# Nanobody binding to a death-on-curing family protein

A glutamate stands among the largely nonpolar side chains of a helical surface on the target, a death-on-curing family protein from the Terrabacteria group. The nanobody described here lies across that surface. All structures and binding outcomes are computed predictions, and none comes from an experiment.

Target: MEFPTLSDVLSIHRLIVAETGGQSGLRDQGLLESALKAAENRHYYEEADVIACAATYAYHLCMAHAFIDGNKRVAAAVSETFLLINGWQLRMENVALVDMFLKIADGALLRDAIEEAFRHHAVAIGG

Starting nanobody: EVQLVESGGGLVQAGGSLRLSCVASGIDHEIYFMAWYRQPPGNERDWVATIFHDKTKYADSVKGRFTVSRDNAKNTLYLQMNSLEPEDTATYYCWDVIFFIWGQGTLVTVSS

Structure prediction before any mutation:
């Protein structure tokens, strides 16, 4: 199982804020590192599969507020990145995906519900 | 706003080569995470290749024949397709994973 690095996530954030015009800046690197470790720890200690780890990235990155701006978009991009590099394609319409991350940020969609949604829409890619 | 435009598709004989381009407008930065997909006639869209940072990955069906590369000075993603087979006939799309944006597609037809 391949995990994105801290450097990968910082690069993704940089690209997002450059395009959106939001404020750059990492509010708390420790919160970011904890959110990334949450998914890795689920794999190593709970034998979580790729889908479960992707949902863990989505939830914890979205809720950590580690960046000044772009937290929802980073959470979405990192989750998609993790799925794709580990052999899963998420078949969701962009509008549905955006709506899901808004609900995560509002506290209306929790990690188990995110995992169920990803499991319903994820398709194994040939490879 | 980011927009993706694919080009380079066309009709080619089996065994031939094509190079597809995907130009990303509205991006000030390097191409970091993009992918190529293809949709054969009457079928679902299938993953072909990914570039993520400095890493590349390929579907088994194209491994050794296709190469993805980028030119960040031109904001362009490339797909070099060699030893083409009729099974490679499809509309090819680029996808920007960070911005969730698809291009319009470019048709590749491989005749026997």

Numbering runs sequentially along each chain, without an antibody scheme. Residues belong to the nanobody unless marked as the target's. Each mutant is made from, and compared with, the best design so far, and its swaps carry forward only where stated.

## CDR3 and the target's helices

The first mutant pairs T56->I, at a CDR2 position with no lasting target contact, with I98->V in CDR3, where isoleucine rests against target I12, L15 and I16. Computed binding holds about level. I56 makes no steady contact either, and V98 keeps target L15 and I16 but loses I12. A shorter branched side chain seems tolerable here.

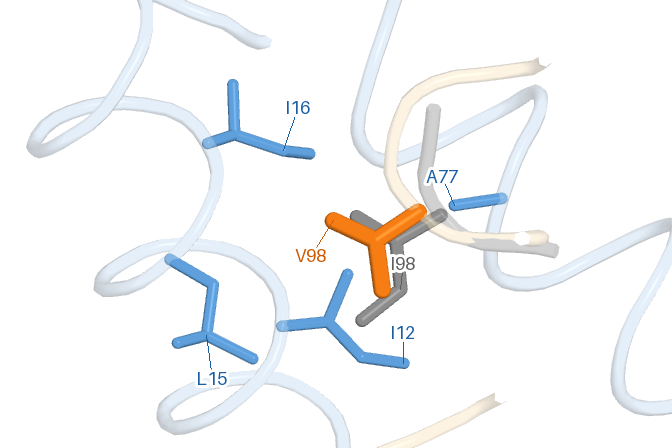
I98->V beside target I12, L15, I16 and A77, with the old side chain gray, the new one orange and target residues blue. In every panel, a dashed line is a polar contact in that particular model; the discussion ignores those that don't recur across predictions.

W95->L replaces a CDR3 tryptophan that grazes target E80 and L84, while I98->F puts a ring where isoleucine meets target I12, L15 and I16. Computed binding goes down sharply, and no reliable bound arrangement emerges. The ring may be too bulky, or the tryptophan may support the loop.

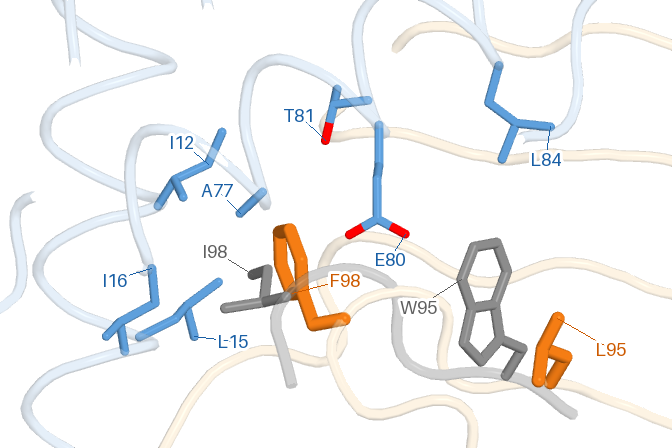
W95->L and I98->F with target I12, L15, I16, E80 and L84.

## CDR1, CDR2 and the acidic edge

Y32->L removes a CDR1 tyrosine that hydrogen-bonds to target D8 and lies against target S11, I12 and L15. It comes with H53->K in CDR2, where histidine only brushes target D8. There is little change in computed binding. L32 keeps the packing without the hydrogen bond, K53 forms a salt bridge with target D8, and F52 loses target I85. Gains and losses may cancel.

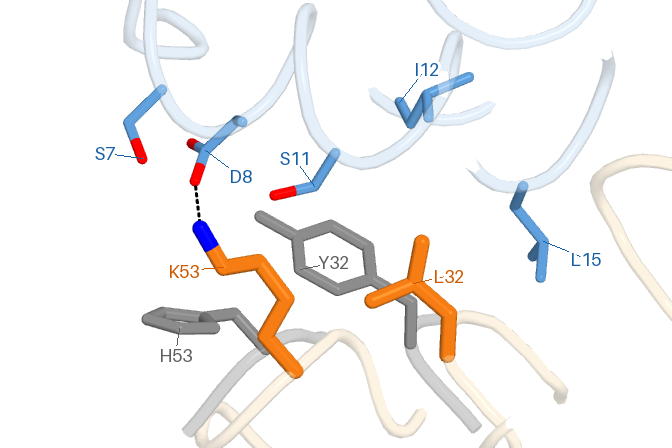
Y32->L and H53->K with target D8, S11, I12 and L15.

In CDR2, K57->E reverses the charge of a lysine that pairs with target E2 and hydrogen-bonds to the backbone of target I85. A59->S alters a residue without steady contact. Computed binding goes far down, and the nanobody cannot be placed with confidence. Repulsion from target E2 is a plausible cause, though the swaps are not tested apart.

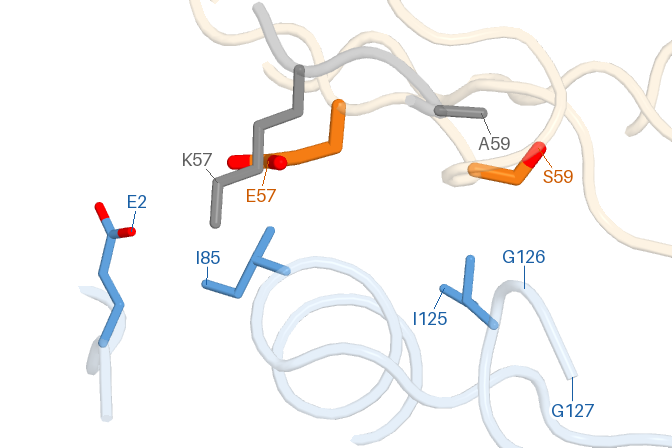
K57->E and A59->S near target E2, I85 and I125 to G127.

## The hydrophobic patch around target I12

E30->K changes a CDR1 glutamate at the fringe of target R14 and L15, and I98->F again replaces the isoleucine on target I12, L15 and I16. The result is a steep fall in computed binding, with no dependable pose. Both F98 mutants fare alike, which suggests crowding, although K30 could also repel target R14.

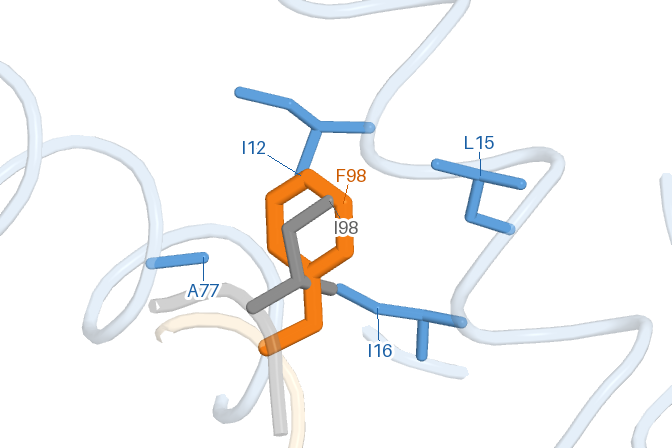
I98->F beside target I12, L15, I16 and A77.

F52->M replaces the CDR2 ring that contacts target D8, T81 and I85, while I98->D brings an acid to the isoleucine's hydrophobic patch. Computed binding goes down heavily, leaving the pose uncertain. Burying a charge among nonpolar side chains is usually costly and may be the larger problem.

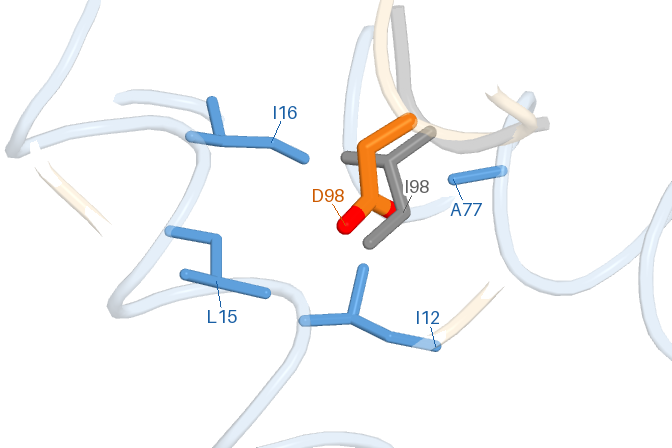
I98->D, overlaid on the earlier design's pose, with target I12, L15, I16 and A77.

The same positions, with the same original contacts, next take F52->P and I98->L. Computed binding drops a long way, without a trustworthy structure to inspect. Proline may distort CDR2, and leucine branches at a different carbon from isoleucine, so either could spoil the fit.

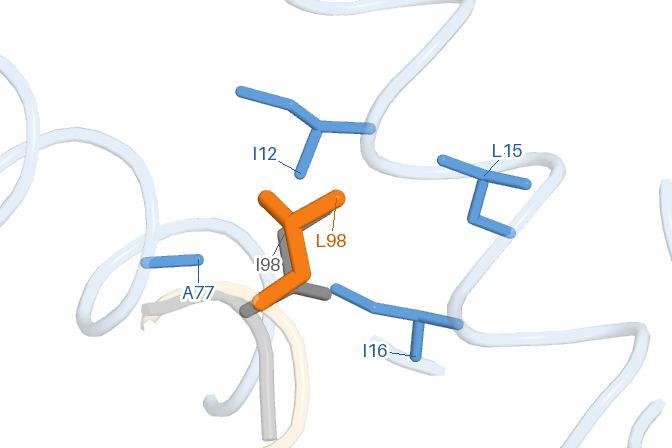
I98->L beside target I12, L15, I16 and A77.

## CDR3 between target I16 and E80

D28->N alters a CDR1 residue that skims target A18. F100->R replaces a CDR3 ring that sits against target A76, E80 and L97, at a position whose backbone hydrogen-bonds to target N94. Computed binding goes up greatly, and both swaps carry forward.

R100 still lies along target E80 and L97 and keeps the backbone bond. It adds a salt bridge to target E80 and hydrogen bonds to target N94 and the backbone of target L90 and M92. N28 only grazes target L15, which H29 no longer contacts. Arginine probably suits this spot because its stem can pack while its charged tip satisfies polar groups that a phenyl ring cannot, though this mutant does not separate the swaps.

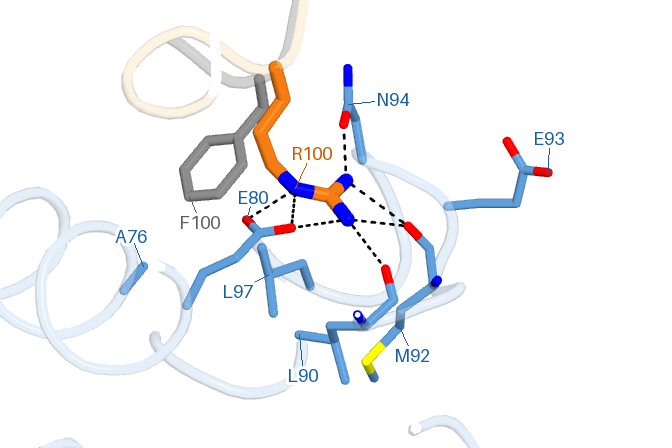
F100->R among target E80, L90, M92, N94 and L97.

E30->G removes a side chain that now pairs with target R14 and touches target L15, and I98->Y enlarges the residue on target I12 and I16. Computed binding goes down sharply. G30 has no salt bridge, Y98 retains only target I16, and V97 loses target L84. The missing charge pair and a poorly fitting ring may both contribute.

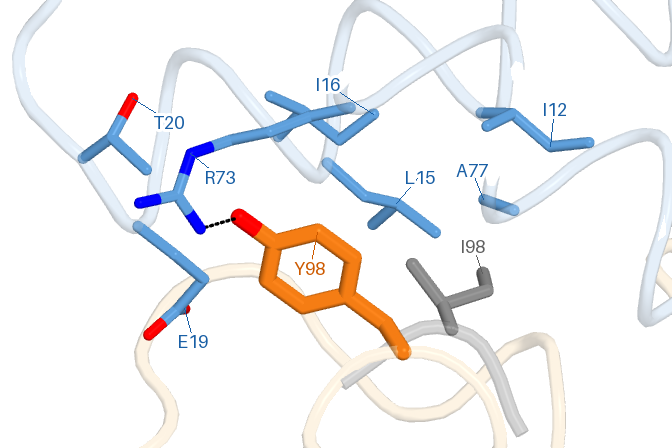
I98->Y with target I12, I16, E19, R73 and A77.

T50->R lengthens a CDR2 residue in slight contact with target L84, while R100->A cuts away the side chain linking target E80, L90, M92 and N94. A large drop in computed binding follows. A100 keeps only its backbone bond to target N94. R50 reaches target I85, but K57 loses its bonds to target E2 and I85, with K55 taking over the salt bridge. This fits an important role for R100, though R50 may also do harm.

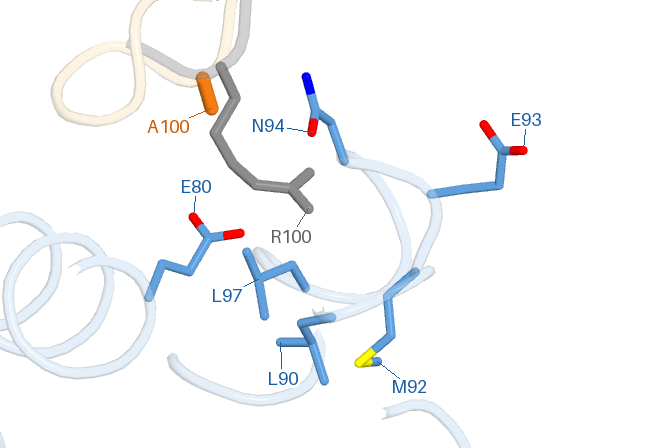
R100->A with target E80, L90, M92, N94 and L97.

## CDR2 and the target's chain ends

F52->A removes the ring lying on target D8, T81 and I85, and H53->Q replaces the histidine at the edge of target D8. Computed binding goes up, making this the best design so far, with both swaps retained. A52 hardly reaches target T81 and I85, while Q53 settles against target D8. V97 gains target T81, and K57 trades its hydrogen bond to target I85 for packing. Losing the ring may let its neighbors sit closer.

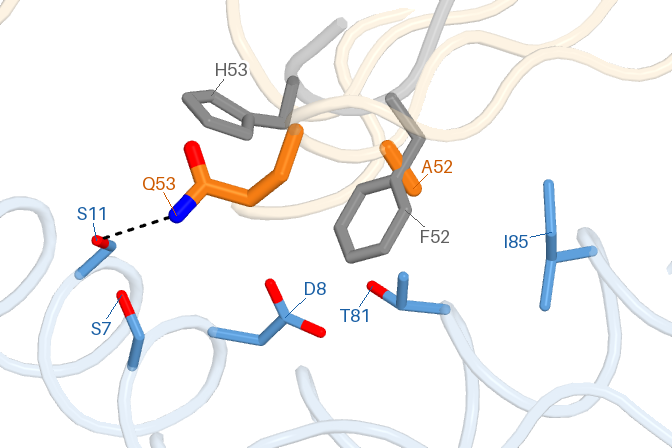
F52->A and H53->Q with target D8, S11, T81 and I85.

E30->P replaces the glutamate on target R14 and L15, and K57->R replaces the lysine that pairs with target E2 and leans on target I85. Computed binding goes down. Both salt bridges disappear, R57 lies toward target I85, G87 and G127, and R100 loses some contact with target E80 and L90. New CDR1 hydrogen bonds to target E19 apparently do not compensate.

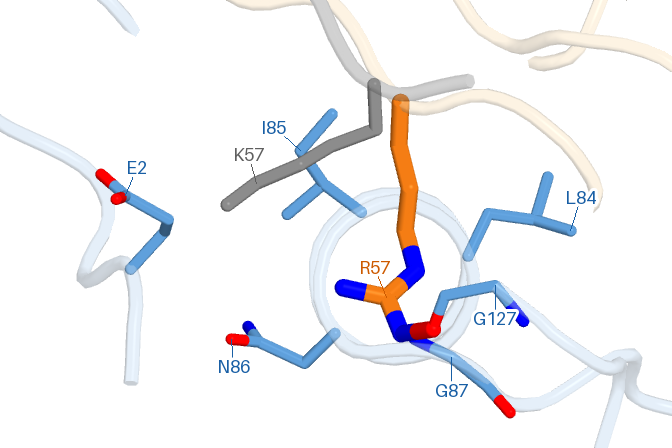
K57->R near target E2, I85, G87 and G127.

K57->R recurs at the lysine beside target E2 and I85, now with H29->A at a CDR1 position lacking steady contact. This time computed binding stays about the same. R57 gives up target E2 but hydrogen-bonds to the backbone of target I85, G126 and G127. Arginine thus seems an acceptable trade, which points tentatively to E30->P in the previous decline.

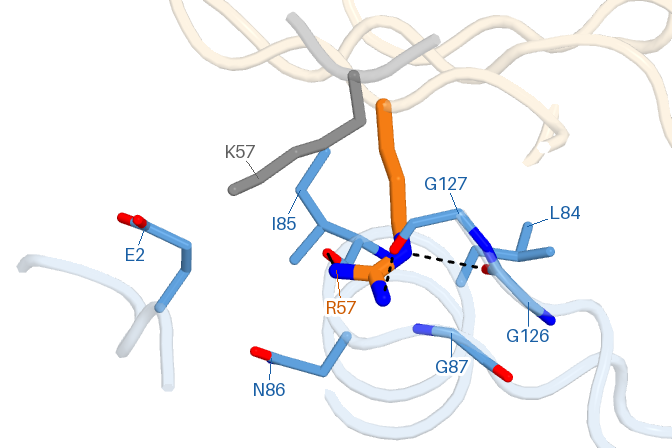
K57->R with target E2, I85, N86, G126 and G127.

## The center of the interface

H29->A, still without a target partner, is combined with I98->V, where isoleucine now contacts target I12, I16 and A77. Computed binding goes down. V98 touches the same residues, but K57 loses its salt bridge to target E2 and R100 its packing against target E80. Each swap has appeared in a neutral mutant, and their own contacts do not explain the decline.

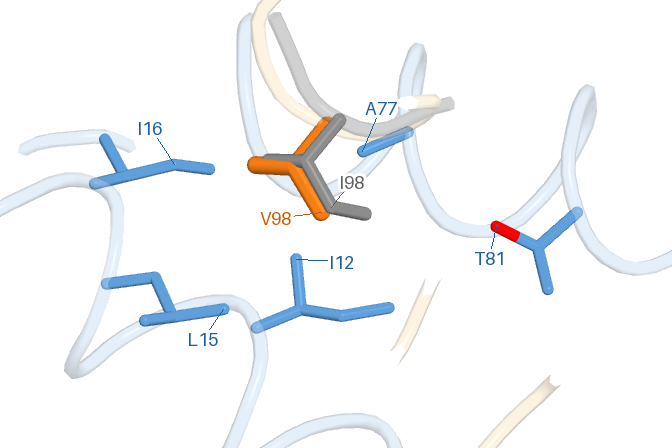
I98->V beside target I12, I16, A77 and T81.

I98->M puts a flexible chain at the position facing target I12, I16 and A77, and R100->A removes the arginine anchored around target E80. Computed binding falls steeply, and no convincing complex is predicted. Both A100 mutants suffer badly, consistent with a need for the arginine, but methionine's share is unknown.

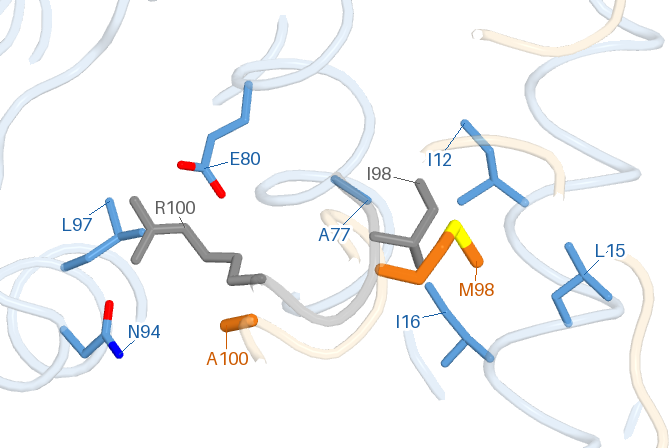
I98->M and R100->A with target I12, I16, A77, E80 and N94.

A35->F enlarges a CDR1 residue that just reaches target L84, while Y58->H changes a CDR2 residue that brushes target G127. Computed binding goes far down. F35 presses against target L84 and H58 has no lasting contact, while W47 loses target G126 and K57 exchanges packing on target I85 for a hydrogen bond. These modest shifts explain little, though the new ring may crowd the nanobody's own side chains.

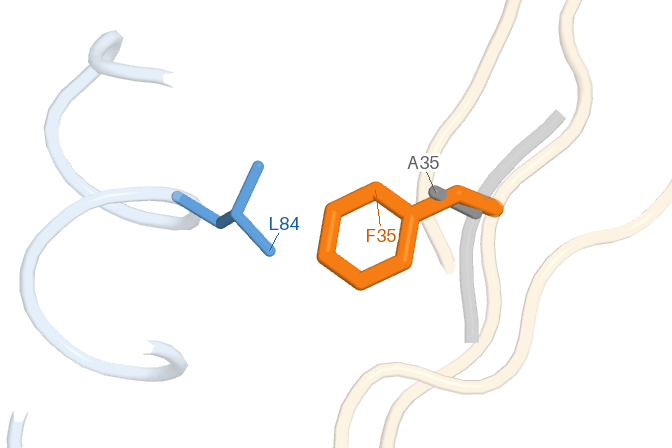
A35->F beside target L84.

Q53->N shortens the residue on target D8, and I98->V shortens the one on target I12, I16 and A77. Computed binding is essentially unchanged. N53 hydrogen-bonds to target D8, F33 gains contact there, and V98 keeps the isoleucine's partners. Both swaps appear to preserve the local chemistry.

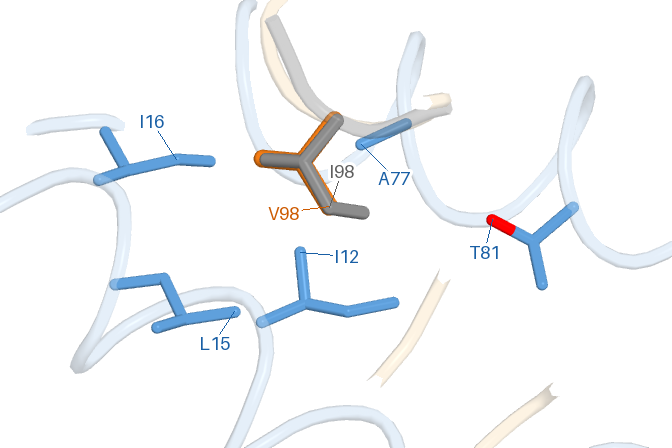
I98->V with target I12, L15, I16 and A77.

V97->Q makes a polar residue of the CDR3 valine against target E80, T81 and L84, and I98->L reshapes its neighbor on target I12, I16 and A77. Computed binding goes down by a wide margin. Q97 hydrogen-bonds to target E80 but loses target L84. L98 trades target I16 and A77 for L15, which F99 no longer touches. The new hydrogen bond probably cannot repay the disturbed packing.

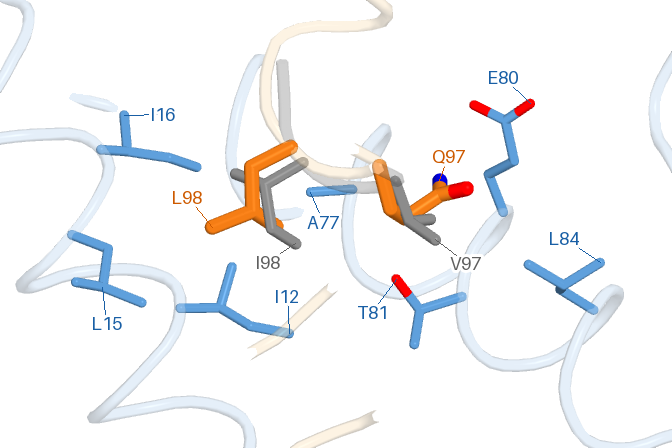
V97->Q and I98->L with target I12, L15, I16, E80, T81 and L84.

## The whole interface

The best design overall carries D28->N, F52->A, H53->Q and F100->R. Its computed binding is far above that of the start, and its interface is predicted with confidence.

Final nanobody: EVQLVESGGGLVQAGGSLRLSCVASGINHEIYFMAWYRQPPGNERDWVATIAQDKTKYADSVKGRFTVSRDNAKNTLYLQMNSLEPEDTATYYCWDVIFRIWGQGTLVTVSS

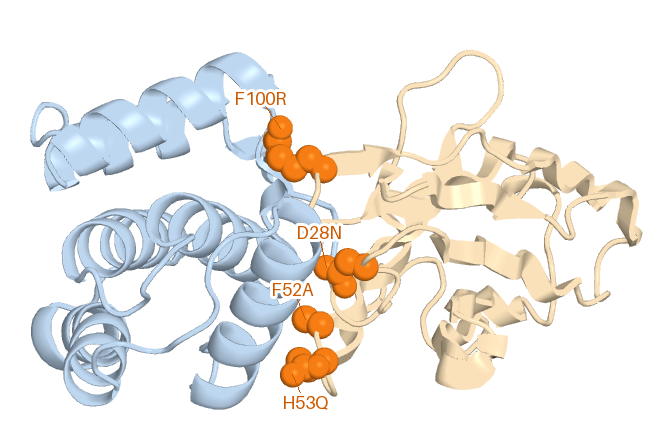
The final complex, with the target pale blue, the nanobody pale orange and side chains that differ from the start as orange spheres.

The predictions favor a CDR3 with a hydrophobic stretch followed by a positive charge. V97 lies on target E80, T81 and L84, I98 on target I12, I16 and A77, and the never-varied F99 on target L15, I16 and E19. R100 then pairs with target E80 and bonds to the nearby loop backbone. Position 98 appears to need a compact, beta-branched side chain: valine is sometimes tolerated, whereas every mutant with an aromatic residue, aspartate, leucine or methionine there loses much computed binding.

Around this core, the predictions favor an acid at 30 facing target R14, a small residue at 52 together with a polar one at 53 near target D8, and lysine or arginine at 57. They argue against an acid at 57, a bulky ring at 35, glutamine at 97 and trimming R100 to alanine. Since every swap comes with a partner, these preferences for single positions remain inferences.